Tuning a nanobody against a bacteriocin immunity protein

The target, a bacteriocin immunity protein: MVGMAEPNLESLIKDLYNHARHDLSEDLVAALLETAKKLPTTNEQLQAVRLSGLVNRELLLNPKHPAPELLNLARFIKREEAKYRGTATSALMYEELFKML

The starting nanobody: QVQLQESGGGLEQAGDSLRLSCAASGLTDSIDIMGWFRQAPGKEREFVAYIVDVFDDTYYTNSVKGRFTISRDNAKNTVYLQMNSLKPEDTAVYYCARTRRVRDLDREERYNYWGQGTQVTVSS

In silico complex, binder last:
């Protein structure tokens, strides 16, 4: 594992799109494209969290054999959700406090 | 209002090359997929190629693979169709089209905006 490049959200959504897109729901395909366009100018963790619902729905729709790329994306999103909830919650609390002052 | 303007059509000899351009203006959405279709005399309009504006995703109908290349210049909001090794069978009116759909992009009914077309004639 050491020495392998860490996957980022862009590479994960590109891999999923390129290898499996016509097996995915149209809503997820559109979300992958939208996310790819926004990533250069937006927070990666926030974008990953925004995909969570659609990715989870895709996994539940009937994947006897989910695409490996979908599983890879899902694992990345779950990891980022844990990090983001802790970080984003703290940042949002401080920002709301400053607004109240 | 979305507008598409094709240019670059003309008369060519078989084996020659030609580049079509499609300048797009108007509505800009987050999803912006463009394609080329063609209609030969007496035939239905058929898919040629599409390009997605991310991932360098392109797709071609079988009869043009290896000869035609679709490309996009996002700064100019222009899509190109480079047509090499032209054949008389490539003779048609070529249409540029634009869609916000993300599936079944080789089907013309998915495309919401169309240019007026440019004539390509390839003589033997």
């Amino acid at each position: 594992m050491v020495g392998m490049a860490e996957p980022n959200l862009e590479s994960l959504i590109k891999d999923l799109y390129n290898h499996a897109r016509h097996d995915l729901s149209e809503d997820l395909v559109a979300a992958l494209l939208e996310t790819a366009k926004k990533l250069p100018t937006t927070n990666e963790q926030l974008q990953a969290v925004r995909l969570s619902g659609l990715v989870n729905r895709e996994l539940l729709l009937n994947p006897k054999h989910p695409a490996p790329e979908l599983l890879n994306l899902a694992r990345f999103i779950k990891r980022e959700e844990a990090k983001y909830r802790g970080t984003a919650t703290s940042a949002l609390m401080y920002e709301e406090l400053f607004k109240m002052l | 209002q979305v507008q598409l303007q094709e240019s670059g059509g003309g008369l060519e000899q078989a084996g020659d090359s030609l580049r079509l351009s499609c300048a797009a203006s108007g509505l800009t959405d987050s999803i912006d997929i463009m394609g080329w279709f063609r209609q030969a005399p007496g035939k239905e309009r058929e898919f040629v190629a599409y390009i997605v504006d991310v991932f360098d995703d392109t797709y071609y109908t079988n009869s043009v693979k290896g000869r035609f290349t679709i490309s996009r210049d996002n700064a100019k909001n222009t899509v190109y169709l480079q047509m090499n090794s032209l054949k008389p069978e490539d003779t048609a009116v070529y249409y540029c089209a634009r869609t916000r759909r993300v599936r079944d992009l080789d089907r013309e009914e998915r495309y919401n905006y169309w240019g007026q077309g440019t004539q390509v004639t390839v003589s033997s």

The site is mostly helical. It offers the hydrophobic target residues I13, V29, A30, L33 and A36 and the aromatic Y17, among the charged K14, R21, E26, E34 and K37. The binder meets it with all three CDR loops. Numbering is sequential along each chain and follows no antibody scheme.

Nothing here is measured: the structures and the binding outcomes are all predictions. Each trial alters the template, the best design so far, which at first is the starting nanobody.

Problem 1. What follows from V52M and D57I in CDR2, with R103H in CDR3?

Solution. The design ranks far worse. In the template, V52 touches the target's L33, D57 hydrogen-bonds to its Y17 and pairs with its R21, and R103 hydrogen-bonds to its backbone. Isoleucine cannot make aspartate's bonds, but the variant's pose is too uncertain to identify a cause.

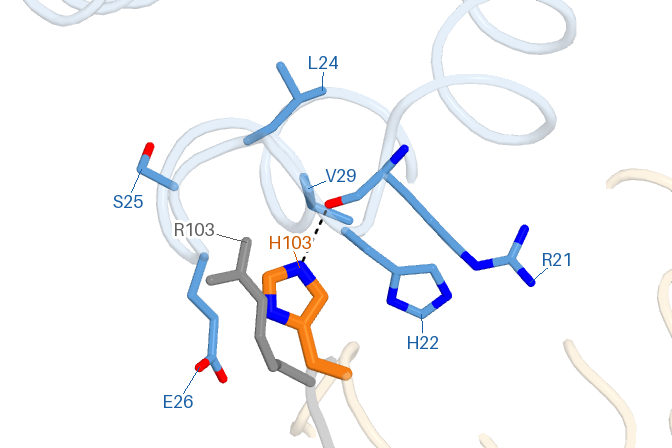
R103H near target R21, L24 and E26, with the old side chain gray, the new one orange and target residues blue. Only one of the repeated predictions is pictured each time, with dashes for its possible hydrogen bonds; the text goes by what most predictions agree on, which may be fewer bonds.

Problem 2. How do V54L and D57Y, both in CDR2, fare?

Solution. They are expected to hurt badly, and no reliable pose emerges. V54 rests on the target's small A36, and D57 bonds to its Y17 and R21. Both replacements are larger, so crowding is one possibility.

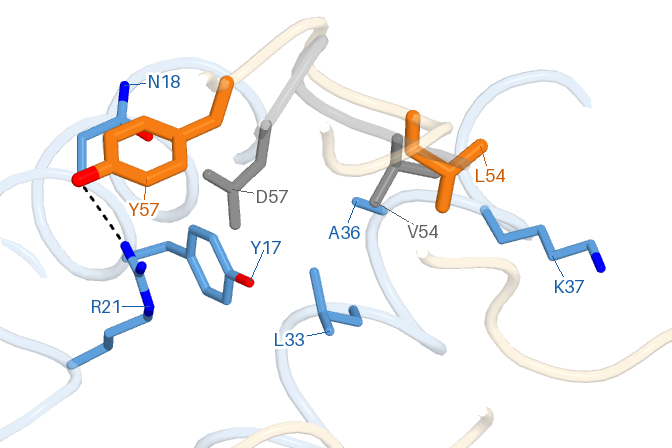
D57Y and V54L near target Y17, R21 and A36.

Problem 3. What about F55Y and D57F in CDR2, with V102W in CDR3?

Solution. The variant is predicted to bind much more weakly, and cannot be placed with confidence. F55 lies against target I13, K14, Y17, L33 and A36, and V102 against E26, V29, A30 and L33. These largely hydrophobic spots may lack room for an added hydroxyl or a tryptophan.

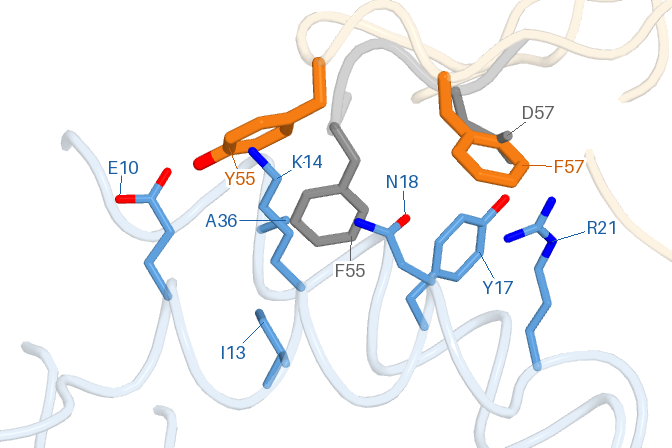
F55Y and D57F, laid onto the template's pose, near target I13, Y17 and R21.

Problem 4. What do V102P and R103L do in CDR3?

Solution. The design ranks far better and becomes the template. P102 keeps target E26, V29 and A30 but loses L33. L103 gives up arginine's hydrogen bonds to the backbone of target R21 and L24, and rests on E26 and V29. Covering V29 with a nonpolar side chain may outweigh those bonds, though proline could also help by stiffening the loop.

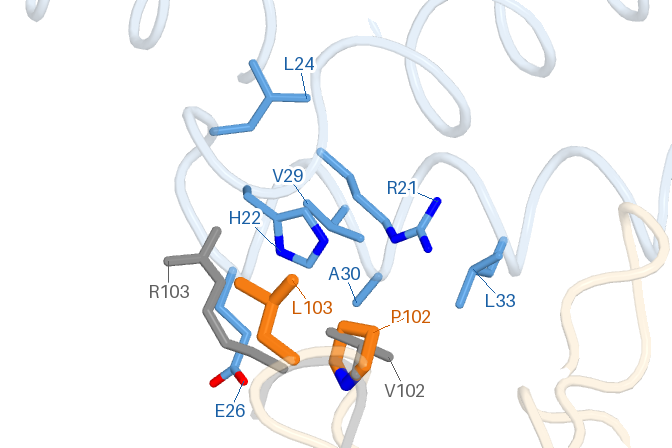
R103L and V102P near target E26, V29 and A30.

Problem 5. How does the new template take V52D in CDR2 and R101K in CDR3?

Solution. The pair is predicted to destabilize the complex greatly. Position 52 trades contact with the target's L33 for a hydrogen bond to its Y17, while the binder's D57 loses its own bond to that tyrosine. The two aspartates may be competing. K101 only grazes target E26, where arginine makes a salt bridge.

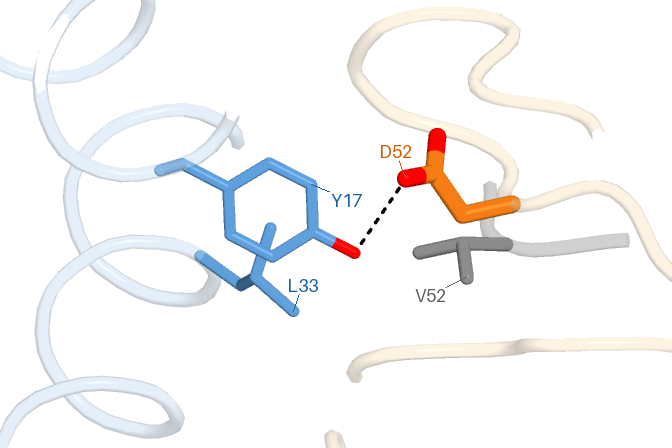
V52D near target Y17 and L33.

Problem 6. What comes of S30F and D32T in CDR1, with V54Y in CDR2?

Solution. This is expected to be a much weaker binder, with no dependable pose. S30 bonds to target K37 through backbone, D32 brushes it, and V54 sits against L33, A36 and K37. Two aromatic rings may overfill this end of the site.

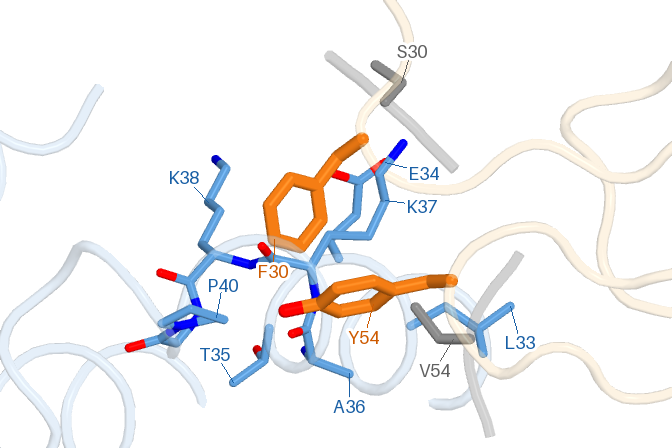
V54Y and S30F, laid onto the template's pose, near target L33, A36 and K37.

Problem 7. What is the effect of I31V in CDR1 and L103Y in CDR3?

Solution. The result ranks far worse. The shorter V31 keeps target L33 and E34 but loses A30. Y103 keeps target E26 and V29 and adds a hydrogen bond to the backbone of L24. These modest shifts do not readily explain so large a drop.

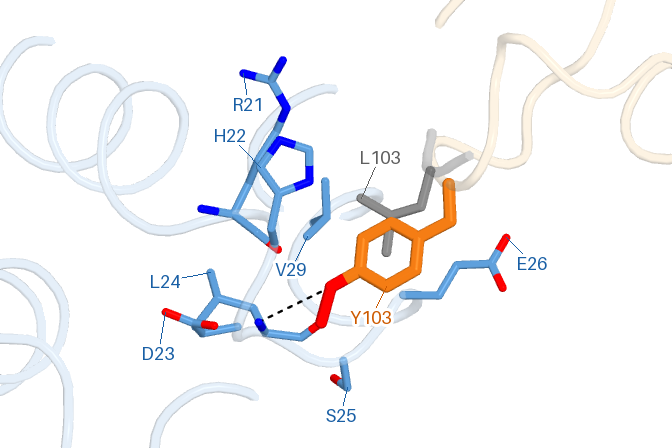
L103Y near target L24, E26 and V29.

Problem 8. What happens with V52D and D57I in CDR2, plus P102V in CDR3?

Solution. The design is predicted to bind more tightly and becomes the template. D52 moves from target L33 to Y17. I57 exchanges aspartate's polar bonds for packing against target K14, Y17 and N18. V102 regains L33, and both it and L103 make backbone hydrogen bonds with target E26.

D52 may suit the loop better without a second aspartate at 57. The return of valine also suggests that proline is dispensable and leucine matters in trial 4.

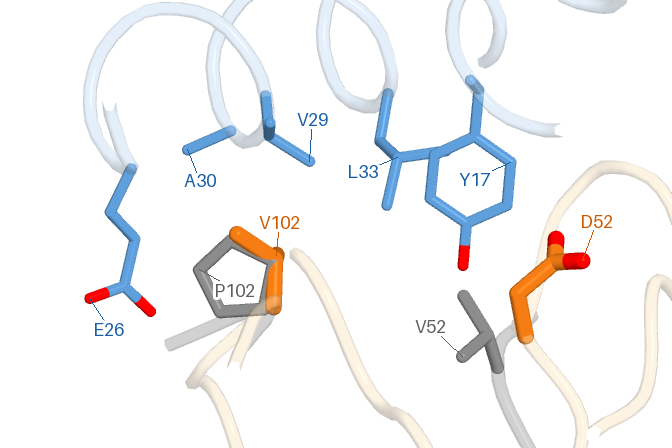
P102V and V52D near target Y17, E26, V29 and L33.

Problem 9. How do I31V in CDR1, D53N in CDR2 and R101S in CDR3 compare?

Solution. They are expected to hurt severely, leaving the pose uncertain. I31 covers target A30, L33 and E34, while D53 and R101 form salt bridges with K37 and E26. Removing both charges while trimming a hydrophobic contact plausibly costs too much.

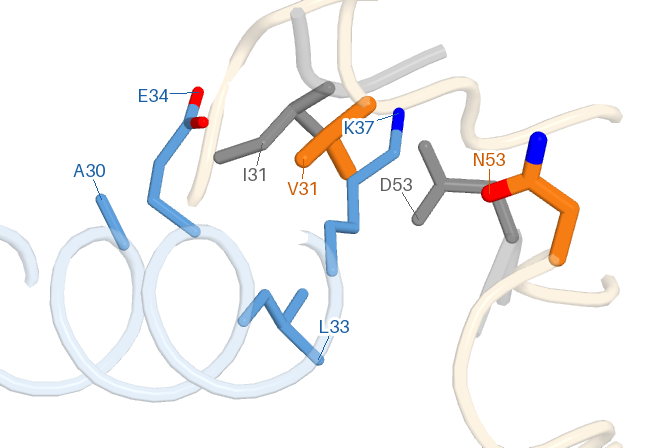
I31V and D53N, laid onto the template's pose, near target A30, E34 and K37.

Problem 10. What about F55Y in CDR2 with V102H in CDR3?

Solution. Much weaker binding is predicted, without a trustworthy pose. F55 and V102 both touch the target's L33. Each replacement brings polar atoms to a greasy surface, where they may find no partner.

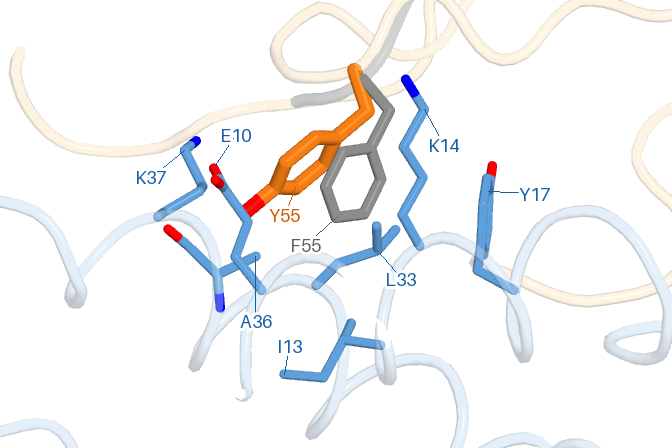
F55Y, laid onto the template's pose, near target I13, L33 and A36.

Problem 11. Where do D52G in CDR2 and L103Y in CDR3 leave the design?

Solution. It ranks far worse, and its placement is unclear. Glycine removes the side chain lying against target Y17 and may loosen the loop. Tyrosine may fit less well than L103, which now touches target R21, E26 and V29.

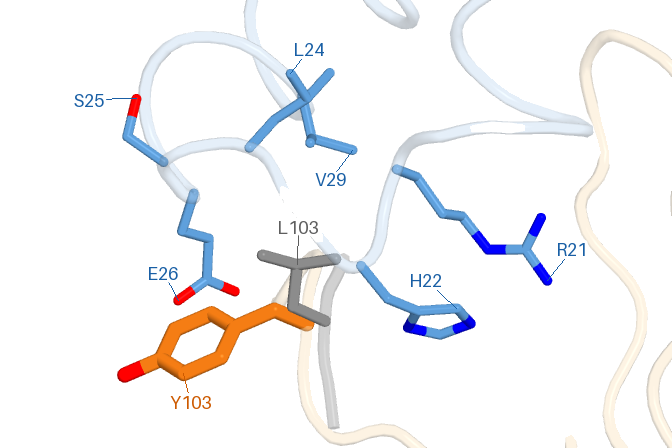
L103Y, laid onto the template's pose, near target R21, E26 and V29.

Problem 12. What results from I57D in CDR2, with R101L and L103G in CDR3?

Solution. The complex is predicted to be strongly destabilized, with no settled pose. The changes remove isoleucine from target Y17, arginine from E26 and leucine from V29. They also restore the possibly unfavorable pairing of aspartates at binder positions 52 and 57.

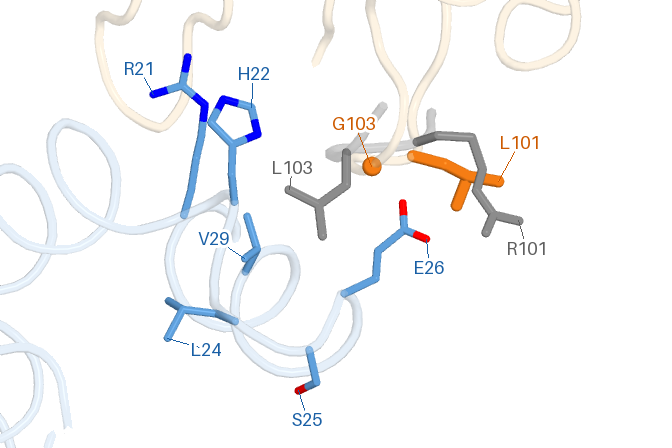
L103G and R101L, laid onto the template's pose, near target E26 and V29.

Problem 13. How do I31T in CDR1, F55L in CDR2 and R110K in CDR3 fare?

Solution. A far weaker binder is expected, and the pose is unreliable. Threonine and leucine offer less nonpolar surface than I31 and F55, which flank the target's L33. Lysine keeps the charge of R110 but may not reproduce its salt bridge to target E26.

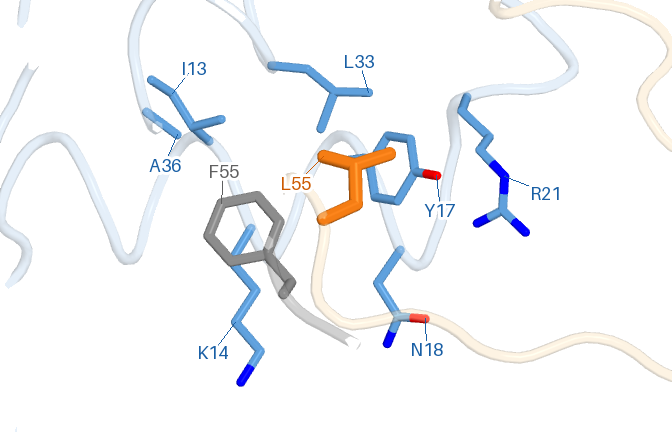
F55L, laid onto the template's pose, near target I13, K14 and L33.

Problem 14. What follows from Y59N in CDR2, with L103H and R110Y in CDR3?

Solution. The variant ranks far worse. Position 59 loses a glancing contact with target R21, and 110 its salt bridge to E26. H103 hydrogen-bonds to the backbone of target R21 and L24 but leaves V29, and the backbone bonds from 102 and 103 to E26 disappear. The new bonds apparently cannot repay these losses.

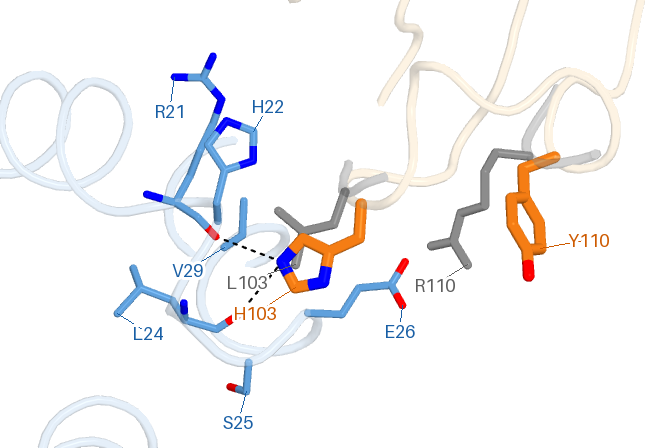
L103H and R110Y near target R21, L24 and E26.

Problem 15. What do F55L in CDR2, and L103I and R110H in CDR3, do?

Solution. They are predicted to weaken binding greatly, and no clear pose results. Leucine removes the ring beside target I13, isoleucine branches differently beside V29, and a mostly neutral histidine is a poor partner for E26. Any of these could be responsible.

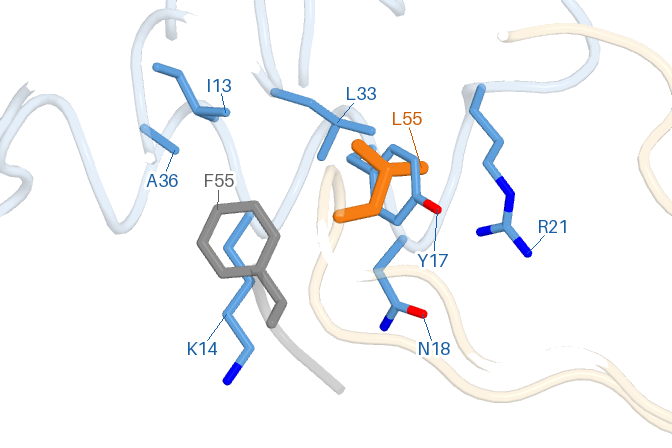
F55L, laid onto the template's pose, near target I13, L33 and A36.

Problem 16. What about S30N in CDR1, with F55Y and I57W in CDR2?

Solution. The combination is expected to hurt heavily, with the pose in doubt. S30 holds target K37 through backbone, which asparagine could also do. F55 and I57 both touch target K14, so enlarging them together may crowd that helix.

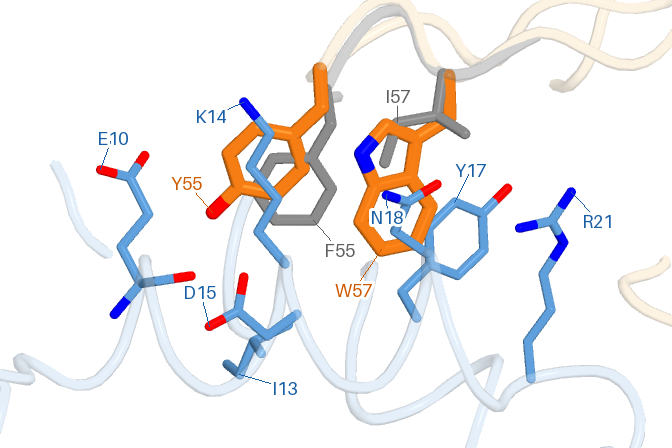
F55Y and I57W, laid onto the template's pose, near target K14, Y17 and N18.

Problem 17. What comes of F55Y in CDR2, with V102T and L103V in CDR3?

Solution. The design ranks far worse and lacks a convincing pose. Hydroxyls arrive at two positions that touch target L33, and valine shortens the reach toward V29. F55Y keeps appearing in poorly ranked designs, though never alone.

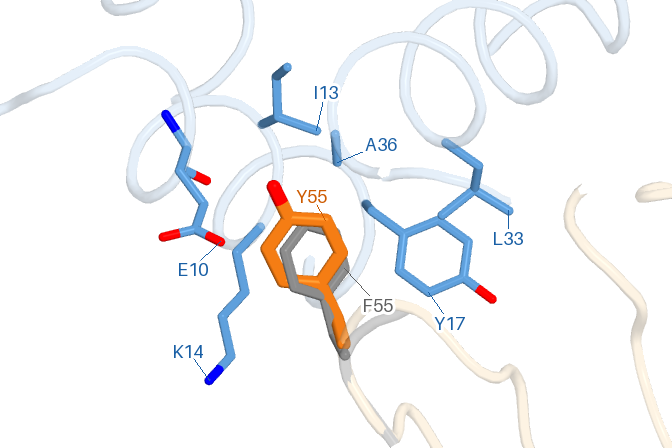
F55Y, laid onto the template's pose, near target I13, Y17 and L33.

Problem 18. How does the template take S30D in CDR1, with L103R and R110S in CDR3?

Solution. The variant is predicted to bind far more weakly. D30 keeps the backbone bond to target K37, and the binder's D29 adds another. R103 bonds to the backbone of target L24 but leaves V29. Target E26 loses its salt bridge from 110 and its backbone bonds with 102 and 103, echoing trial 14 and pointing to CDR3.

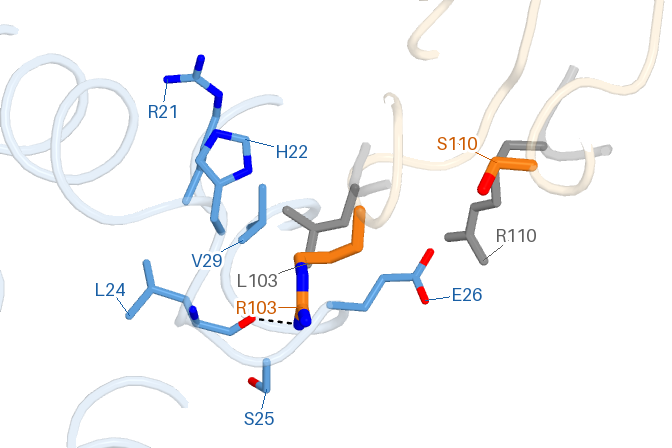
L103R and R110S near target L24, E26 and V29.

Problem 19. What is the effect of D32N in CDR1, with R101K and D104N in CDR3?

Solution. The design is expected to be a stronger binder and becomes the template. Position 32 still only brushes target K37, position 104 still has no lasting contact, and K101 gives up the salt bridge to target E26. The contacts do not explain the gain. Removing two negative charges might ease the approach to target E26 and E34.

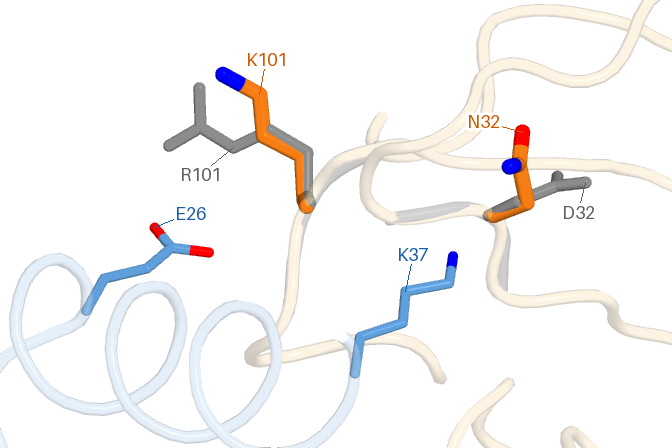
R101K and D32N near target E26 and K37.

The design from trial 19 is the best overall. It ranks far better than the start, has a confidently predicted interface, and carries D32N, V52D, D57I, R101K, R103L and D104N.

Its sequence: QVQLQESGGGLEQAGDSLRLSCAASGLTDSINIMGWFRQAPGKEREFVAYIDDVFDITYYTNSVKGRFTISRDNAKNTVYLQMNSLKPEDTAVYYCARTRKVLNLDREERYNYWGQGTQVTVSS

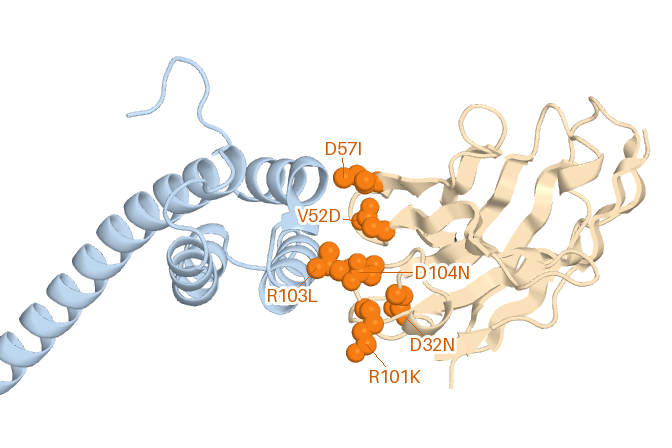
The final complex, with the target pale blue, the binder pale orange and side chains that differ from the start as orange spheres.

The predictions favor a nonpolar core over the target's helices. On the binder, that means isoleucine at 31 against target A30, valine at 54 and phenylalanine at 55 around L33 and A36, and valine or proline at 102 with leucine at 103 over V29. Target Y17 is best met by isoleucine at 57 together with aspartate at 52.

Around this core, the predictions favor polar anchors: binder D53 and the backbone at 30 for target K37, Y50 hydrogen-bonding to target R21, and R110 with the backbone of 102 and 103 for target E26. The salt bridge from 101 appears dispensable.

They disfavor aspartates at both 52 and 57, bulkier residues at 54, large or polar ones at 102, replacing F55 or R110, and trading L103 for hydrogen bonds to the target's backbone. Every trial combines changes, so these single-position preferences remain inferences.